The target is an anti-sigma factor antagonist from Lachnospiraceae.

Target sequence: MEYQIQENCLTVFMPKEVDHYSSEKIKQDADKLIQKKHIKHMIFDFKNTDFMDSSGIGVIMGRYRLLSIIGGEIWAVHVSERLKKTLLMSGVGKYIHVCEEEEVR

Starting antibody Fv, with its heavy chain (HC) and light chain (LC) each numbered sequentially: VH: QVQLVQSGAEVKKPGASVKVSCKAFGYTSPLYYIHWVRQAPGQGLEWVGWIYFDKGGTNYAQKFQGRVTMTRDTSISTAYMELSRLRSDDTAVYYCARQDLSYDDLDIWGQGTMVTVSS VL: DIQMTQSPSSVSASVGDRVTIACRASESISLYLNWYQQRPGKAPQLLIYAASNLASGVPSRFSGSGSGTDFTLTINSLQPEDFATYYCQQLFGNTATFGGGTKLEIK

Predicted structure:
């Protein structure tokens, strides 16, 4: 998995398929970085993501719960229209910022 | 294996405070939440709040906001829940339960602490 | 906040019966619904997590289903040790909310 840190913000470059296997690895890697680097904010970048099941929702919401303690915010960026529907139907839009693919140029 | 052991039963008068402890055994990582859940006699489970053990951040159910304080002591792997201005309807068994940071369930529960509030 | 409505509040059944318990969330919680079993005088125990996954050591006669707002716990071929109270619980956002419970009693 690829990650980027700028100040107190962690960017996670989500894989082509976000399933149970990749979600477990993302959780483990992100949680270590959040603790070690004093992360406050997160960006989940879906530019290269073709598919996401409900385990990906858990990755997002688990990190939301953790970061919300310190007033942290989470963005999902480069989200395709199909993935946007998946994210919003799951209920995460109440908790995180969802940005469409076409908004980032 | 991970186990949660709670402090013993308490009898209190209305207006008093109670502090219940929950000690974790066999768990070396602080990356978990301790949830507090109570159950009045003959009633269902009622969530009180959680504390994130590593950083000490808390979230309380609105019903308990202003009366509950959750703390922890990382040196002895112990979480605490203090409930103030007790009244008779606070009589309940108070459970602590663990949520590992990586999961969205309460997989390990303490044995419960009976708190009786009576005049 | 998210309200969890559980039905029925009690069920009378015989050993060998099939029992179904329903749980409804007031808003979507995706798959982040857990089921707990509580025997009299004991702490609750995790039975099913993420709507359909059996916790360690739970017999295969238990199953869970649902997503979004509507969830079901099913017990096939009821055994004597299954007479207990069952709770659903959401752990999706910042809070946890339990259903009112379903007491499963021997007929």
């Amino acid at each position: 998995m690829e990650y980027q840190i700028q100040e107190n913000c962690l960017t996670v470059f989500m894989p082509k398929e976000v399933d149970h296997y990749s979600s477990e690895k993302i959780k483990q890697d992100a949680d270590k970085l959040i603790q070690k680097k004093h992360i406050k904010h997160m960006i989940f970048d879906f530019k290269n993501t073709d598919f996401m099941d409900s385990s990906g929702i858990g990755v997002i919401m688990g990190r939301y719960r953790l970061l919300s303690i310190i007033g942290g915010e989470i963005w999902a960026v480069h989200v395709s229209e199909r993935l946007k529907k998946t994210l919003l139907m799951s209920g995460v839009g109440k908790y995180i910022h969802v940005c469409e693919e076409e908004e980032v140029r | 294996q991970v186990q949660l052991v709670q402090s013993g039963a308490e009898v209190k008068k209305p207006g008093a405070s109670v502090k219940v402890s929950c000690k974790a055994f066999g768990y070396t990582s602080p990356l978990y939440y301790i949830h507090w859940v109570r159950q009045a006699p003959g009633q269902g489970l009622e969530w009180v709040g959680w504390i994130y053990f590593d950083k000490g951040g808390t979230n309380y159910a609105q019903k308990f906001q202003g009366r509950v304080t959750m703390t922890r002591d990382t040196s002895i792997s112990t979480a605490y829940m203090e409930l103030s201005r007790l009244r008779s309807d606070d009589t309940a068994v108070y459970y602590c339960a663990r949520q590992d940071l990586s999961y969205d369930d309460l997989d390990i529960w303490g044995q419960g602490t009976m708190v009786t509030v009576s005049s | 906040d998210i309200q969890m409505t559980q039905s029925p509040s009690s069920v009378s059944a015989s050993v060998g019966d099939r029992v179904t318990i329903a749980c409804r969330a007031s808003e979507s919680i995706s798959l982040y619904l857990n089921w707990y079993q509580q025997r009299p005088g004991k702490a609750p125990q995790l039975l099913i997590y993420a709507a359909s996954n059996l916790a360690s050591g739970v017999p295969s006669r238990f199953s869970g289903s649902g997503s979004g707002t509507d969830f079901t716990l099913t017990i096939n071929s009821l055994q004597p040790e299954d007479f207990a109270t069952y709770y659903c619980q959401q752990l999706f956002g910042n809070t946890a909310t339990f259903g009112g419970g379903t007491k499963l009693e021997i007929k």

All structures and changes in binding described here are a computational model's predictions, not laboratory observations.

What happens with HC D54N, which removes the charge from a CDR-H2 aspartate that only grazes the target's Gln35? The variant is inferior to the starting design by the score. The model cannot place it confidently, and so faint an original contact does little to explain the loss. The starting design remains the parent sequence, the best so far and the basis for the next change.

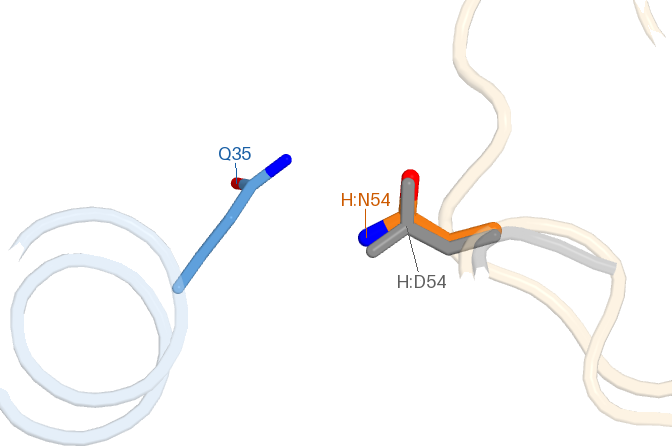
HC D54N is laid onto the parent's pose, with the old side chain in gray, the new one in orange and target Gln35 in blue. Here and below, any dashes link polar atoms that lie close in one sampled model; the discussion ignores those that don't recur across predictions.

LC Gly93, in CDR-L3, hydrogen-bonds through its backbone to target Arg65. Is there room for a small side chain, as in LC G93S? By the model, this variant is far less likely to bind, and no reliable pose emerges. Serine has the same backbone atoms, so the likely problem is crowding or a loop shape that only glycine adopts easily.

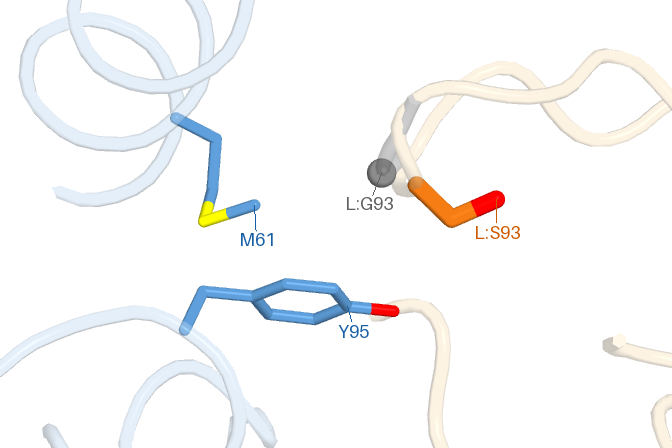
LC G93S is overlaid on the parent's pose beside target Met61 and Tyr95.

HC Tyr52, in CDR-H2, rests against target Leu66 and Ile69. How does HC Y52R fare? The modelled interaction gets much weaker, and the arrangement of the complex becomes uncertain. A flexible, charged arginine is probably a poor substitute for a ring covering two hydrophobic side chains.

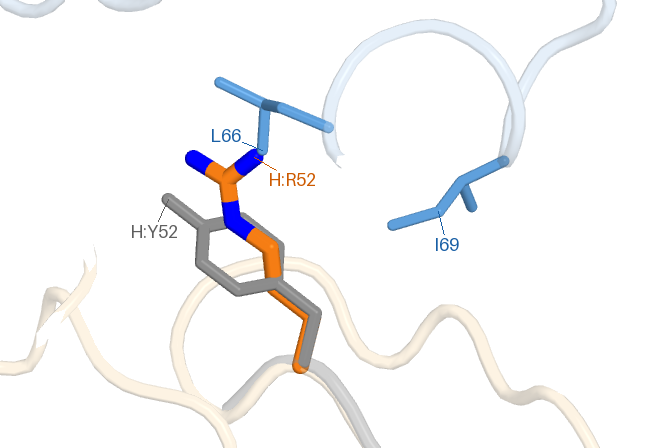
HC Y52R is laid onto the parent's pose with target Leu66 and Ile69.

In CDR-L1, LC Leu31 lies against target Ser54, while LC Tyr32 contacts target Ile57 and Gly58 and hydrogen-bonds to the backbone of Ser54 and Gly58. What follows from shrinking both, with LC L31T and Y32G? The pair is superior by the score and enters the parent sequence. LC Thr31 only brushes Ser54, and LC Gly32 has no lasting contact, so the contacts do not explain the gain. Less bulk may let the neighboring loops settle better, but neither change can be credited alone.

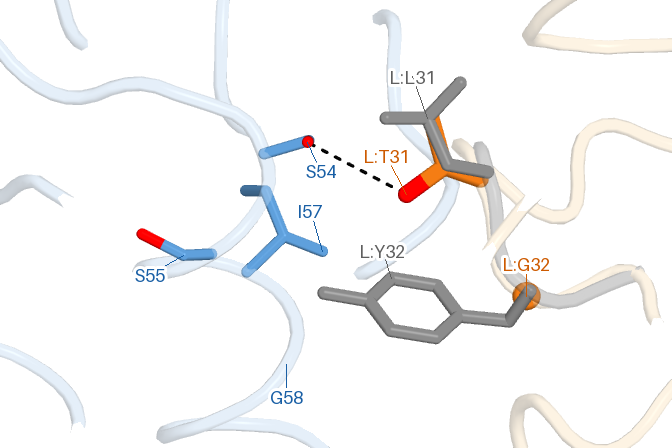
LC L31T and Y32G are shown with target Ser54, Ser55, Ile57 and Gly58.

What if HC Y52F takes the hydroxyl off the ring beside target Leu66 and Ile69, while LC S30D replaces a serine lightly touching target Ser54, Ile57 and Ser90? The result is far inferior by the score, with no dependable pose. The hydroxyl may matter, or the new carboxylate may be costly to bury without a positive partner. This round cannot separate the two.

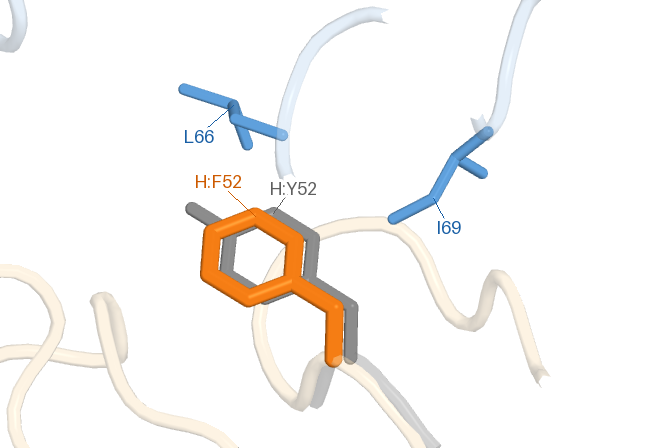
HC Y52F is shown with target Leu66 and Ile69.

HC Leu101, in CDR-H3, sits against target Asp31 and Leu66. LC Phe92 nestles among target Ile57, Met61, Gly91 and Tyr95, with its backbone hydrogen-bonded to Arg65. What do HC L101N and LC F92I do together? The model finds the antibody far less likely to bind and cannot settle on a placement. Both changes remove nonpolar surface, and either could be responsible.

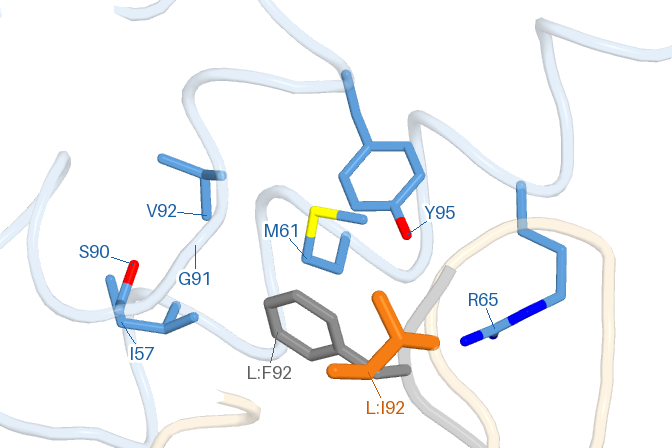
LC F92I is overlaid on the parent's pose among target Ile57, Met61, Arg65, Ser90, Gly91, Val92 and Tyr95.

HC Pro30, in CDR-H1, makes no consistent contact with the target. Does HC P30T make a difference? The modelled interaction gets stronger, and the change is kept. The threonine makes no consistent contact either, so any explanation is indirect. Perhaps releasing proline's constraint on the backbone helps the loop position its other residues.

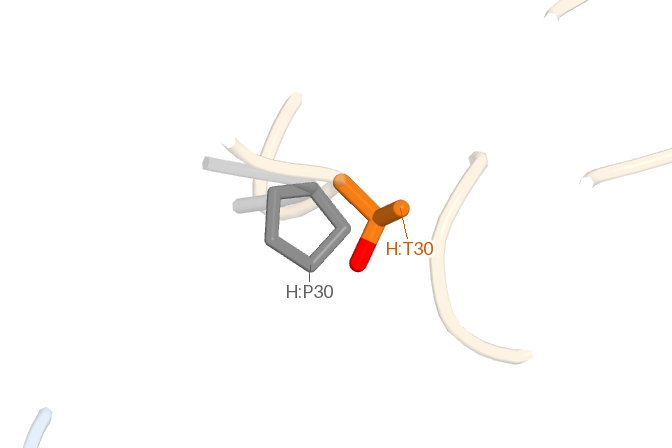
HC P30T is shown with no target residue near enough to draw.

LC Asn94, in CDR-L3, leans on target Tyr64. What comes of LC N94L, which puts a nonpolar side chain of similar size there? This variant is more likely to bind, by the model, and becomes the parent sequence. The leucine touches target Tyr64, Arg65 and Ser68, and elsewhere HC Asp54 gains a hydrogen bond to target Gln35. Leucine plausibly suits the surface formed by the tyrosine ring and the hydrocarbon stem of the arginine.

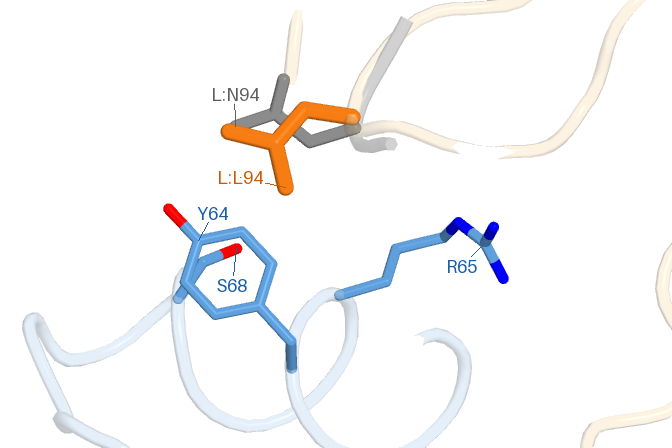
LC N94L is shown with target Tyr64, Arg65 and Ser68.

LC Glu27 lies along target Lys94 and forms a salt bridge with it, while LC Ser28 hydrogen-bonds to the backbone of target Met89 and Ser90. How does CDR-L1 take LC E27D with S28Y? By the score, the pair is far inferior. The shorter aspartate keeps the salt bridge but loses the packing, and the tyrosine rests on Met89 without serine's hydrogen bonds. Either loss could contribute, and retaining the charge pair is evidently not enough.

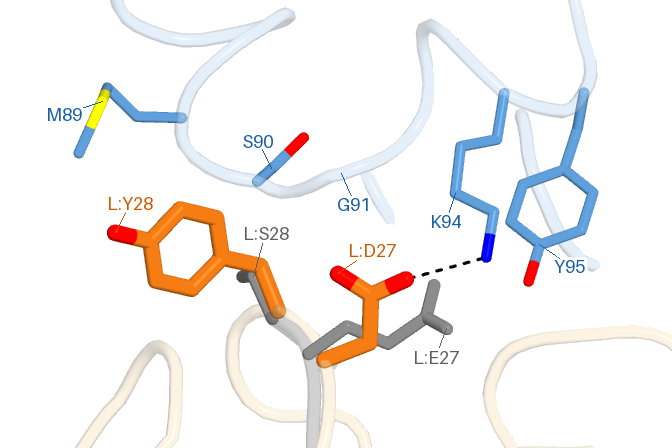
LC E27D and S28Y are shown with target Met89, Ser90, Gly91, Lys94 and Tyr95.

HC Leu31 contacts target Gln35, and LC Leu94 covers target Tyr64, Arg65 and Ser68. What is the effect of combining HC L31I with LC L94D? The modelled interaction becomes much weaker, leaving no trustworthy pose. An aspartate might in principle pair with Arg65, but it gives up leucine's nonpolar surface, while isoleucine's different branching could disturb the fit at Gln35. This round alone cannot divide the blame.

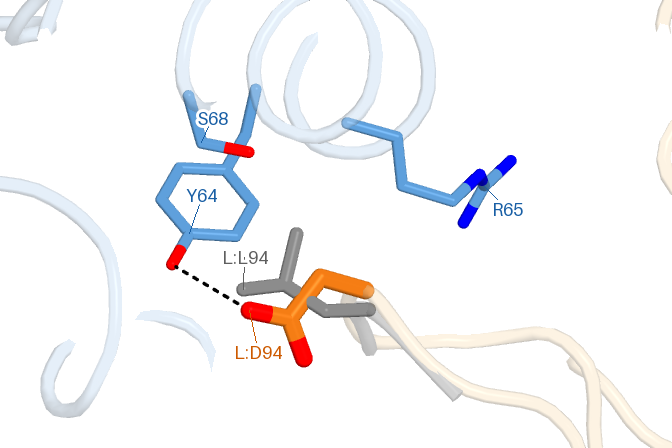
LC L94D is shown with target Tyr64, Arg65 and Ser68.

In the parent sequence, HC Asp54 hydrogen-bonds to target Gln35. How does an aromatic ring compare, in HC D54Y? It is inferior by the score. The tyrosine lies against Gln35, but the hydrogen bond is gone. Since asparagine also fell short, this position seems to prefer a small, negatively charged acceptor.

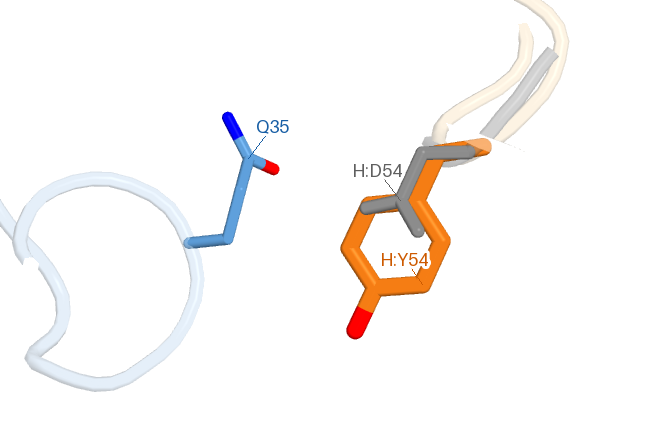
HC D54Y is shown beside target Gln35.

What about LC F92Q, which puts an amide in place of the ring touching target Ile57, Met61, Gly91 and Tyr95, at a position whose backbone bonds to Arg65? Binding becomes far less likely by the model, which offers no firm placement. Made alone, this change isolates the importance of LC Phe92. Its largely hydrophobic surroundings probably call for a big nonpolar side chain.

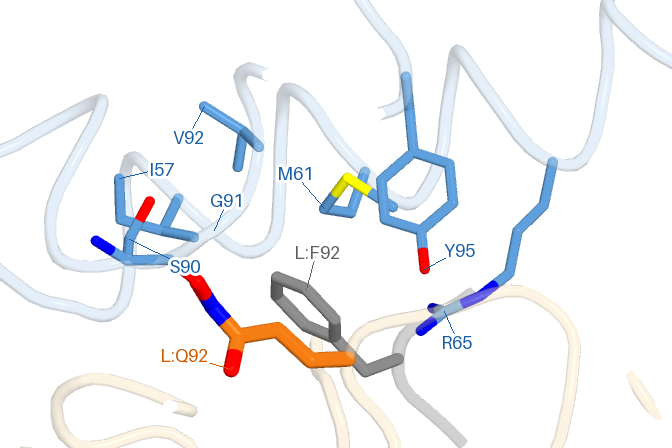
LC F92Q is shown among target Ile57, Met61, Arg65, Ser90, Gly91, Val92 and Tyr95.

HC Tyr52 covers target Leu66 and Ile69, and the backbone of HC Ser102 hydrogen-bonds to target Lys27. Where do HC Y52D and S102L lead? They give a much weaker modelled interaction and an uncertain pose. A charge beside that hydrophobic patch is a plausible cause, as it was with arginine, though the bulkier leucine may also disturb CDR-H3.

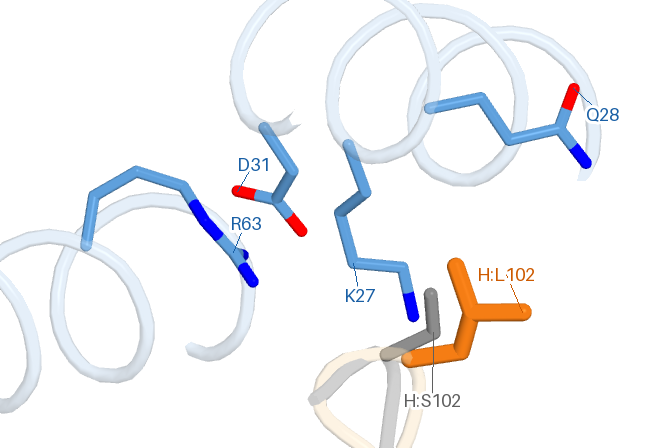
HC S102L is laid onto the parent's pose near target Lys27, Gln28, Asp31 and Arg63.

What does HC L31I do by itself, replacing the leucine that lies against target Gln35? The variant is inferior by the score. Isoleucine scarcely reaches Gln35, and HC Asp54 loses its hydrogen bond to that residue, suggesting that leucine helps hold the glutamine in place. The drop was larger when LC L94D came with it, which implies that the aspartate carried its own cost.

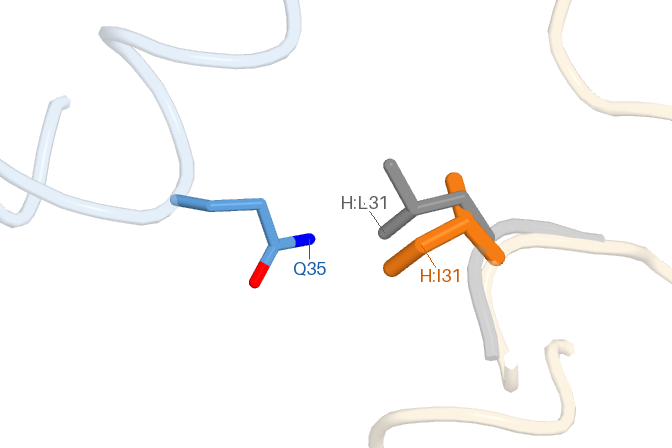
HC L31I is shown beside target Gln35.

LC Thr31 now both touches and hydrogen-bonds to target Ser54. What happens when LC T31V swaps its hydroxyl for a methyl group? The modelled interaction is about unchanged, and the parent sequence keeps threonine. Valine preserves the contact without the hydrogen bond, so a compact shape seems to matter more here than the hydroxyl.

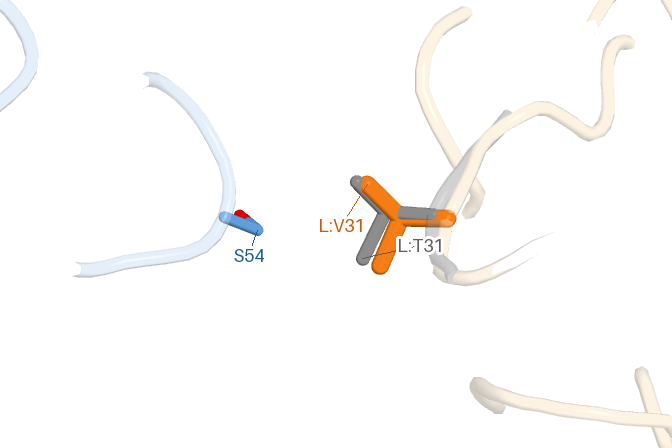
LC T31V is shown beside target Ser54.

HC Gln99, in CDR-H3, just skims target Arg65, while LC Leu94 meets target Tyr64, Arg65 and Ser68. How does HC Q99H do alongside LC L94D? The model makes this pair far less likely to bind. The histidine presses against Arg65, but the aspartate only grazes Tyr64 and Arg65, forming no salt bridge, and LC Leu91 loses its packing against Arg65. Lost nonpolar contact in CDR-L3 would fit both rounds containing L94D, although the histidine's own effect is unknown.

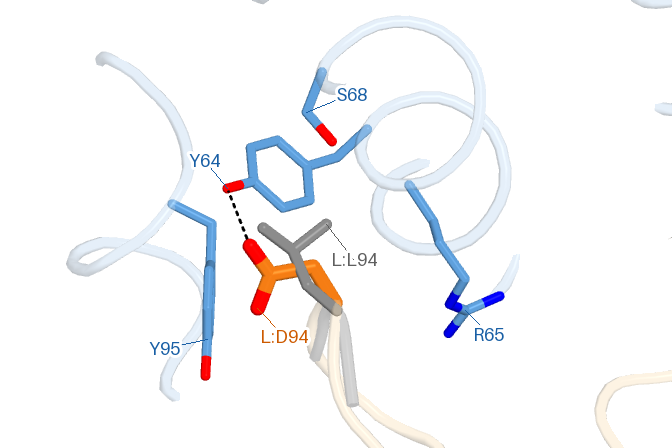
LC L94D is shown with target Tyr64, Arg65, Ser68 and Tyr95.

The best design of the series carries HC P30T with LC L31T, Y32G and N94L. It is far superior to the start by the score, and its interface is predicted with confidence.

Its sequence is: VH: QVQLVQSGAEVKKPGASVKVSCKAFGYTSTLYYIHWVRQAPGQGLEWVGWIYFDKGGTNYAQKFQGRVTMTRDTSISTAYMELSRLRSDDTAVYYCARQDLSYDDLDIWGQGTMVTVSS VL: DIQMTQSPSSVSASVGDRVTIACRASESISTGLNWYQQRPGKAPQLLIYAASNLASGVPSRFSGSGSGTDFTLTINSLQPEDFATYYCQQLFGLTATFGGGTKLEIK

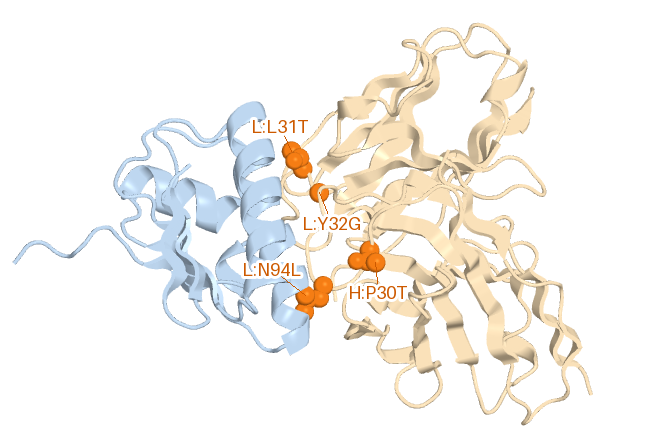
The whole final complex is shown with the target in pale blue, the antibody in pale orange and the side chains that differ from the start as orange spheres.

The predictions favor a binder that surrounds target Arg65 and covers the nonpolar surfaces on either side. In the best design, HC Asp104 forms a salt bridge with that arginine, HC Tyr33 and Trp50 lie against it, and the backbones of LC Leu91, Phe92 and Gly93 hydrogen-bond to it. Among the residues tried, the model prefers phenylalanine at LC 92 near target Met61 and Tyr95, glycine at LC 93, leucine at LC 94 by target Tyr64, and tyrosine at HC 52 over target Leu66 and Ile69.

Toward the edges, it favors HC Leu31 and Asp54 at target Gln35, threonine over proline at HC 30, and a compact threonine or valine at LC 31 together with glycine at LC 32. HC Leu101 and Ser102 and LC Glu27, Ser28 and Ser30 add further contacts, but were changed only in pairs, so their individual worth is unresolved. The predictions argue against placing charged or amide side chains on the hydrophobic patches, adding a side chain at LC 93, or trading the hydrogen bond at HC 54 for aromatic bulk.